# Nanobody variants against a MerR family regulator

The surface covered by the nanobody combined an acidic, partly hydrophobic helical face with a loop and strand bearing arginine side chains. It belonged to a MerR HTH family regulatory protein from Flavobacteriales.

Target sequence: MNERISIEEIIRIYKIDHSFLDQLIDLELLHPETDNRIRYIIYEELPHLERFANWHYDLDINLPGIEIIHRLLNQLEDLKNQNRRLLQNVSKFENWEDAEI

Starting nanobody (VHH) sequence: QLQLQESGPGLVKPSETLSLTCTVSGGSISISGWSWGWIRQPPGKGLEWIGDIDHTGIKAYNPSLENRVTISVDTSKNQFSLKLSSVTAADTAVYYCAKIVYFDSGDIDVRVRGQGTLVTVSS

All structures and binding effects described here came from computation rather than measurement. Residues are numbered sequentially along each chain, not by an antibody scheme. Every edit was made in the binder, and each variant was compared with the current lead, initially the starting design.

## K to R at position 99, F to T at 103, and R to T at 111

In the binder's CDR3, K99 formed a salt bridge with target D26, and F103 grazed target E8 and I38. Binder R111 paired with target D22 but lay near the like-charged target R39. With these edits, predicted binding came out far stronger, and the variant became the current lead.

R99 kept the salt bridge, T103 remained peripheral, and T111 made no steady contact. Arginine's broad charged group may have suited target D26 better, but no edit could be credited individually.

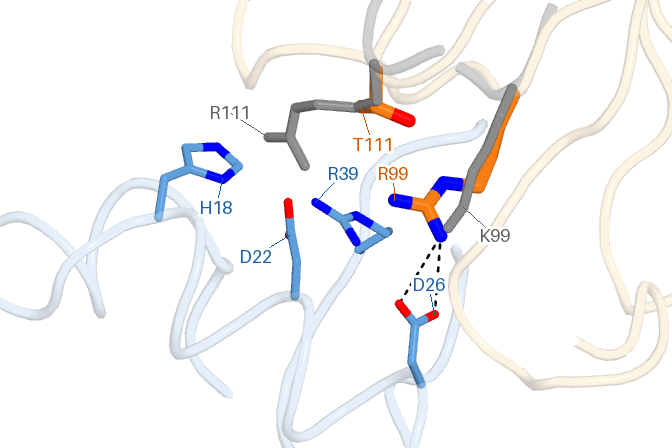
K to R at position 99 and R to T at 111, with old side chains gray, new ones orange, and target H18, D22, D26 and R39 blue. Throughout, dashed lines are the polar contacts of just the one model drawn; the discussion ignores those that don't recur across predictions.

## Y to W at position 102

Binder Y102, in CDR3, rested against target R37. Against the current lead, tryptophan was predicted to make a poorer binder, and it was dropped.

W102 still met that arginine, while binder A60 and T103 gained packing against target R37 and E8, respectively. These contacts did not explain the decline.

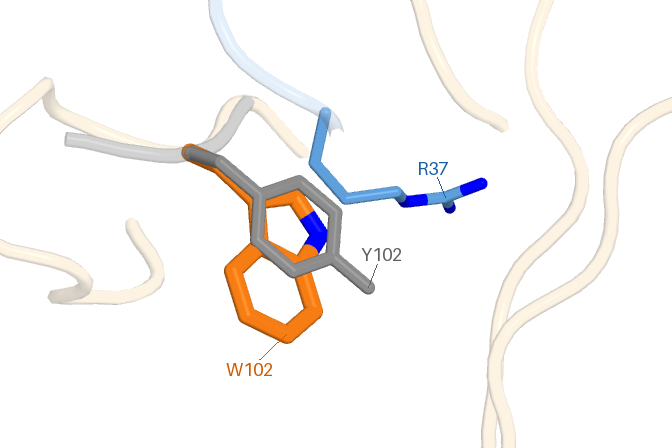
Y to W at position 102, beside target R37.

## Y to F at position 102 and D to E at 104

Binder Y102 contacted target R37, while D104 hydrogen-bonded to target S6 and, through a backbone bond, to the similarly charged target E8. The variant's predicted engagement with the target faded sharply, and the lead stood.

No reliable complex emerged. Losing the tyrosine hydroxyl or lengthening the acidic side chain could each have been responsible.

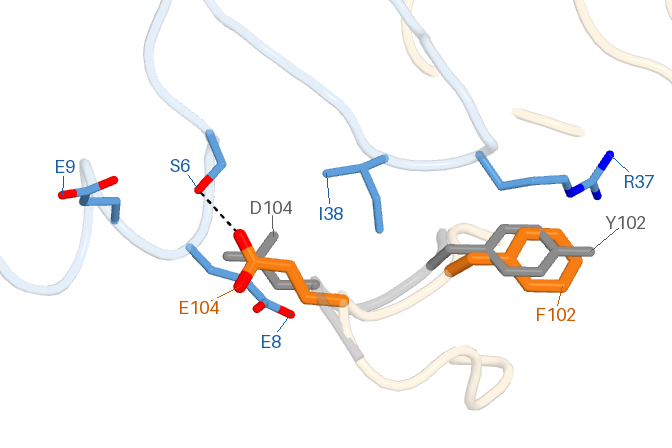
Y to F at position 102 and D to E at 104, with target S6, E8, E9, R37 and I38.

## R to I at position 99 and V to E at 101

Binder R99 paired with target D26, and V101 lay against target R39. Introduced together, isoleucine and glutamate gave a severely compromised predicted affinity and were discarded.

The binder could not be placed with confidence. Removing a positive charge and adding a negative one plausibly made it a poor match for the acidic helix.

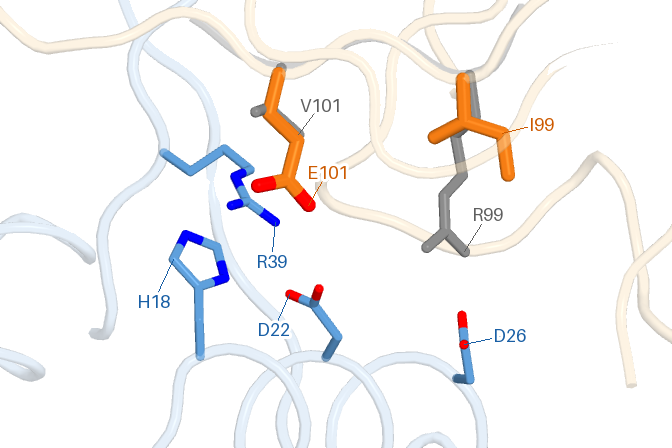
R to I at position 99 and V to E at 101, overlaid on the lead's pose, with target H18, D22, D26 and R39.

## S to F at position 35

Binder S35, in CDR1, only brushed target R37. Phenylalanine left the modelled hold on the target tighter, and this variant became the current lead.

The ring settled against target T34 and R37. Elsewhere, binder S32 gained a hydrogen bond to the backbone of target P32, while binder D54 lost a salt bridge to target R37. The larger side chain probably covered surface that serine could not reach.

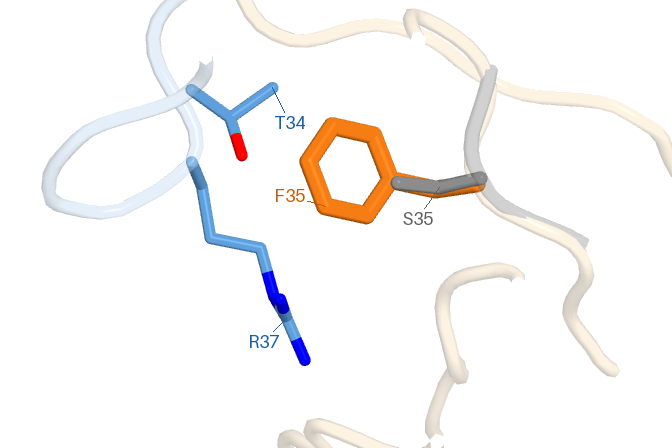
S to F at position 35, with target T34 and R37.

## I to L at position 31, I to F at 58, and T to G at 103

Binder I31 lay across target I25, D26 and E28, I58 made a backbone hydrogen bond to target R37, and T103 skimmed target E8 and I38. With these edits, computed binding came out far weaker, and none was kept.

L31 no longer reached target I25, F58 leaned on target R37, and G103 stayed marginal. Binder D52 lost a backbone hydrogen bond to target R37, and binder D107 approached the like-charged target E8. Lost hydrophobic contact or a more flexible CDR3 may have contributed.

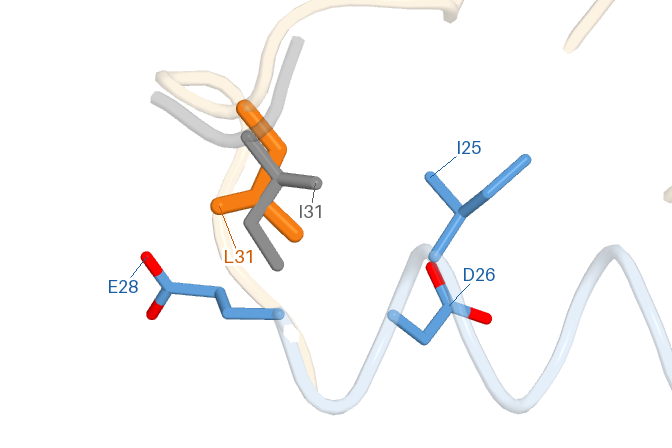
I to L at position 31, with target I25, D26 and E28.

## S to L at position 32 and F to Q at 35

Binder S32 hydrogen-bonded to the backbone of target P32, and F35 covered target T34 and R37. Against the current lead, the pair was predicted to make a much poorer binder and was set aside.

The binding geometry was uncertain. Leucine lacks a hydroxyl and glutamine an aromatic face, so either CDR1 contact could have suffered.

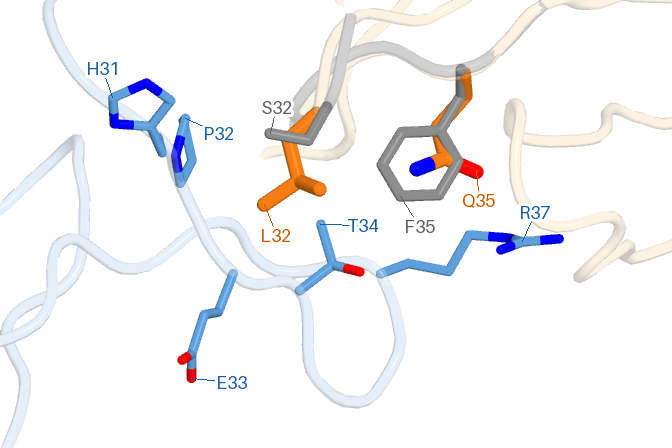
S to L at position 32 and F to Q at 35, overlaid on the lead's pose, with target H31, P32, E33, T34 and R37.

## D to Y at position 104

Binder D104 hydrogen-bonded to target S6 and E8, despite sharing the latter's charge. The tyrosine variant's engagement likely faded, according to the prediction, so aspartate stayed.

Y104 preserved the hydrogen bonds, removed the charge conflict and lay against target S6, E8 and I38. These apparently favorable contacts left the result unexplained.

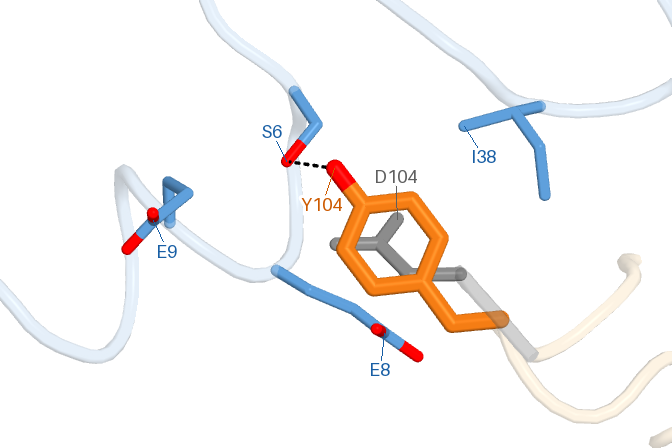
D to Y at position 104, with target S6, E8, E9 and I38.

## I to S at position 58 and T to R at 111

Binder I58, in CDR2, made a backbone hydrogen bond to target R37, whereas T111 had no stable partner. Introduced into the binder, the edits improved predicted affinity, and both were carried forward.

S58 added a side-chain hydrogen bond to target R37. The restored R111 rested on target H18 and paired with target D22, though again near target R39. Either edit could have supplied the gain, which cautioned against crediting the earlier improvement to this arginine's removal.

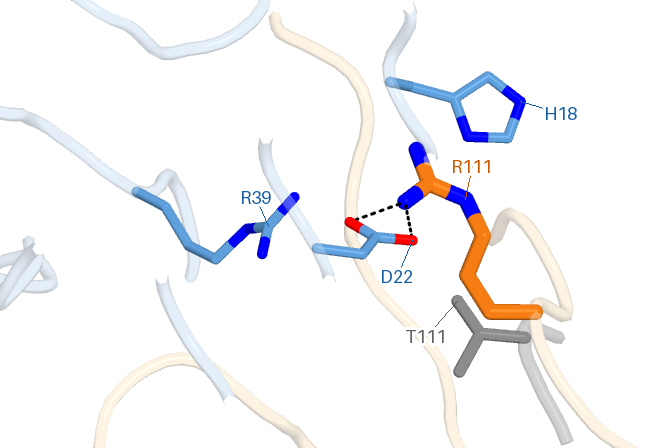
T to R at position 111, with target H18, D22 and R39.

## W to H at position 34

Binder W34, in CDR1, spanned target D22, I25 and D26 and hydrogen-bonded to the last. Histidine left the predicted hold far looser and was rejected.

No dependable arrangement was found. The smaller ring probably could not reproduce the indole's combination of broad packing and hydrogen bonding along the helix.

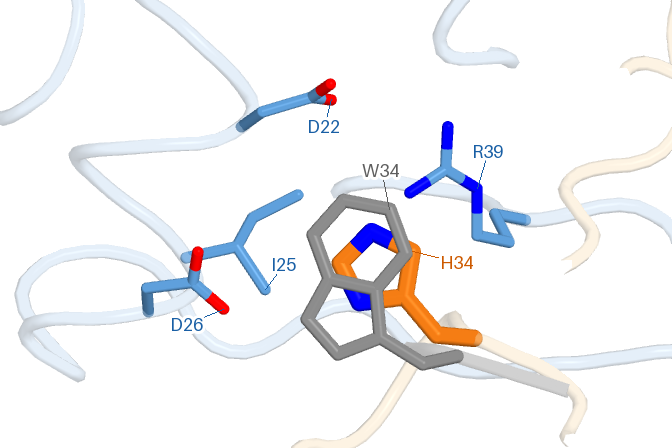
W to H at position 34, overlaid on the lead's pose, with target D22, I25, D26 and R39.

## I to M at position 53, Y to L at 102, and R to H at 111

Binder I53 scarcely reached target R37, Y102 pressed against it, and R111 engaged target H18 and D22. With these edits, modelled binding came out much weaker, leaving the lead unchanged.

The new contacts could not be assigned reliably. Leucine removed an aromatic face, and histidine, being mostly neutral, would be a poor salt-bridge partner; either change may have mattered.

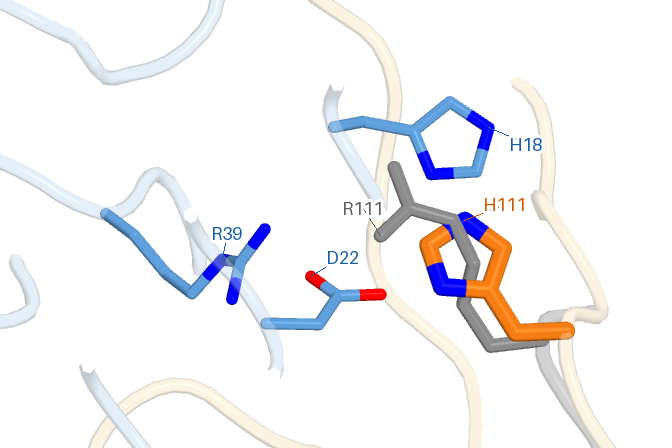
R to H at position 111, overlaid on the lead's pose, with target H18, D22 and R39.

## F to W at position 35, T to N at 103, and D to V at 104

Binder F35 covered target T34 and R37, T103 grazed target E8 and I38, and D104 bonded to target S6 and E8. Against the current lead, the combination was predicted to bind less well and was not retained.

W35 extended to target R39, and N103 remained peripheral. V104 kept the backbone bond to target E8 but lost the bond to target S6, while binder S58 lost its side-chain bond to target R37. These polar losses may have outweighed the added packing.

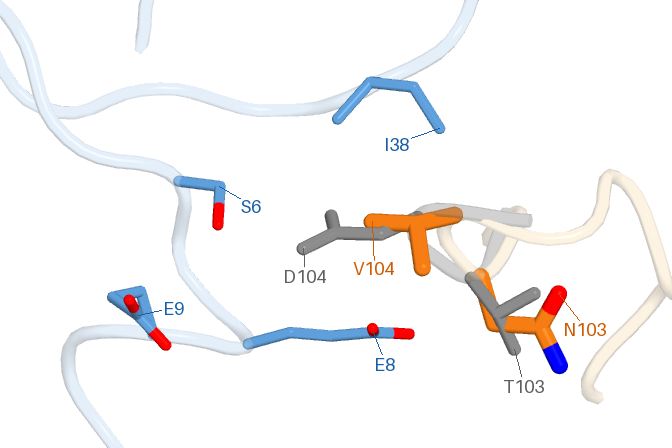
T to N at position 103 and D to V at 104, with target S6, E8, E9 and I38.

## A to W at position 60 and D to N at 104

Binder A60, in CDR2, sat against target R37, and D104 bonded to target S6 and E8. The variant's predicted engagement remained about steady, so the lead was kept.

W60 additionally reached target N36. N104 retained aspartate's bonds and replaced the charge conflict with another hydrogen bond to target E8. Both edits seemed tolerated, although opposing effects could have cancelled.

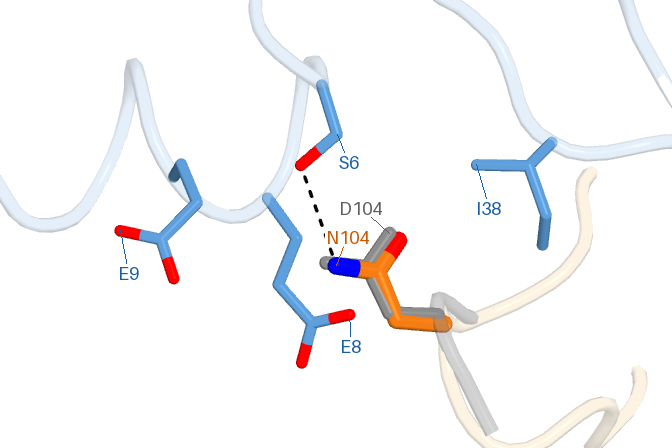
D to N at position 104, with target S6, E8, E9 and I38.

## W to Y at position 34, F to Y at 35, and Y to F at 102

Binder W34 lay on the acidic helix, F35 on target T34 and R37, and Y102 on target R37. Introduced together, these aromatic exchanges greatly compromised the expected affinity and were abandoned.

The modelled complex was too uncertain to reveal a cause, but aromatic character alone appeared insufficient across these positions.

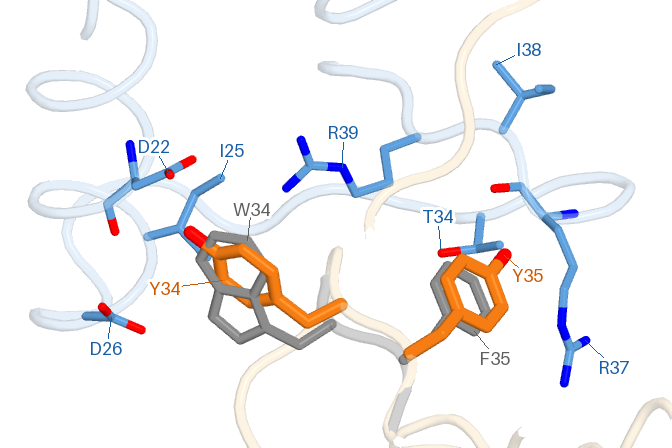
W to Y at position 34 and F to Y at 35, overlaid on the lead's pose, with target D22, I25, D26, T34, R37, I38 and R39.

## W to Y at position 34 and R to S at 111

Binder W34 contacted target D22, I25 and D26, while R111 engaged target H18 and D22. The edits left the computed hold much looser, and neither was adopted.

Y34 still met target I25 and D26, hydrogen-bonding to the latter and to the backbone of target D22. S111 had no lasting contact, and binder G33 lost its backbone bond to target R39. The smaller ring and the missing salt bridge were both plausible causes.

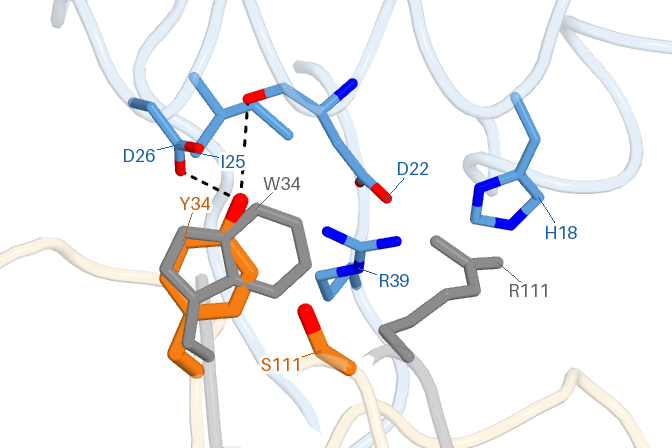
W to Y at position 34 and R to S at 111, with target H18, D22, I25, D26 and R39.

## K to L at position 59 and V to L at 101

Binder K59 lightly touched target R37, and V101 fitted against target R39. With both leucines, predicted binding came out far weaker, and the lead stood.

L59 remained marginal, while L101 only skimmed target H18, D22 and R39. Binder W34 gained contact with target R39, but binder R111 lost its salt bridge, S32 lost its hydrogen bond, and D104 neared the like-charged target E9. The longer side chain at position 101 may have displaced its neighbors.

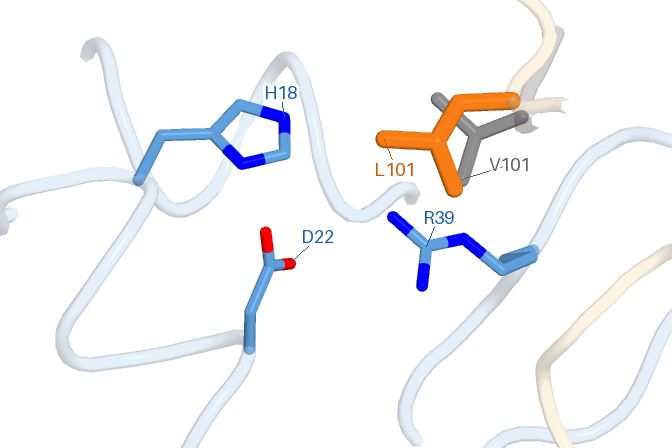
V to L at position 101, with target H18, D22 and R39.

## The best design and what the predictions favored

The best design carried S to F at position 35, I to S at 58, K to R at 99 and F to T at 103, with position 111 returned to arginine. It was predicted to bind far better than the start, through a confidently modelled interface.

Final sequence: QLQLQESGPGLVKPSETLSLTCTVSGGSISISGWFWGWIRQPPGKGLEWIGDIDHTGSKAYNPSLENRVTISVDTSKNQFSLKLSSVTAADTAVYYCARIVYTDSGDIDVRVRGQGTLVTVSS

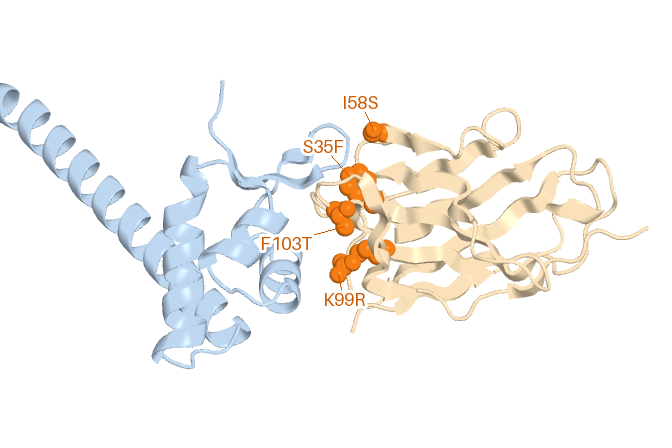
The final complex, with the target pale blue, the binder pale orange, and side chains differing from the start as orange spheres.

Along the target's acidic helix, the predictions favored a binder with isoleucine at 31 and tryptophan at 34 for packing, and arginines at 99 and 111 to pair with target D26 and D22. Around target R37, they favored aromatic binder residues F35 and Y102, supported by a salt bridge from D52 and hydrogen bonds from S58. Small binder residues completed the fit: S32 at the backbone of target P32, G33 and V101 at target R39, and aspartate, or perhaps asparagine, at 104 beside target S6 and E8.

The clearest edits to avoid were histidine at 34, tryptophan at 102 and tyrosine at 104, each tested alone. Combined edits also argued, less directly, against removing the positive charge at 99, lengthening the side chain at 101, or giving up the rings at 35 and 102.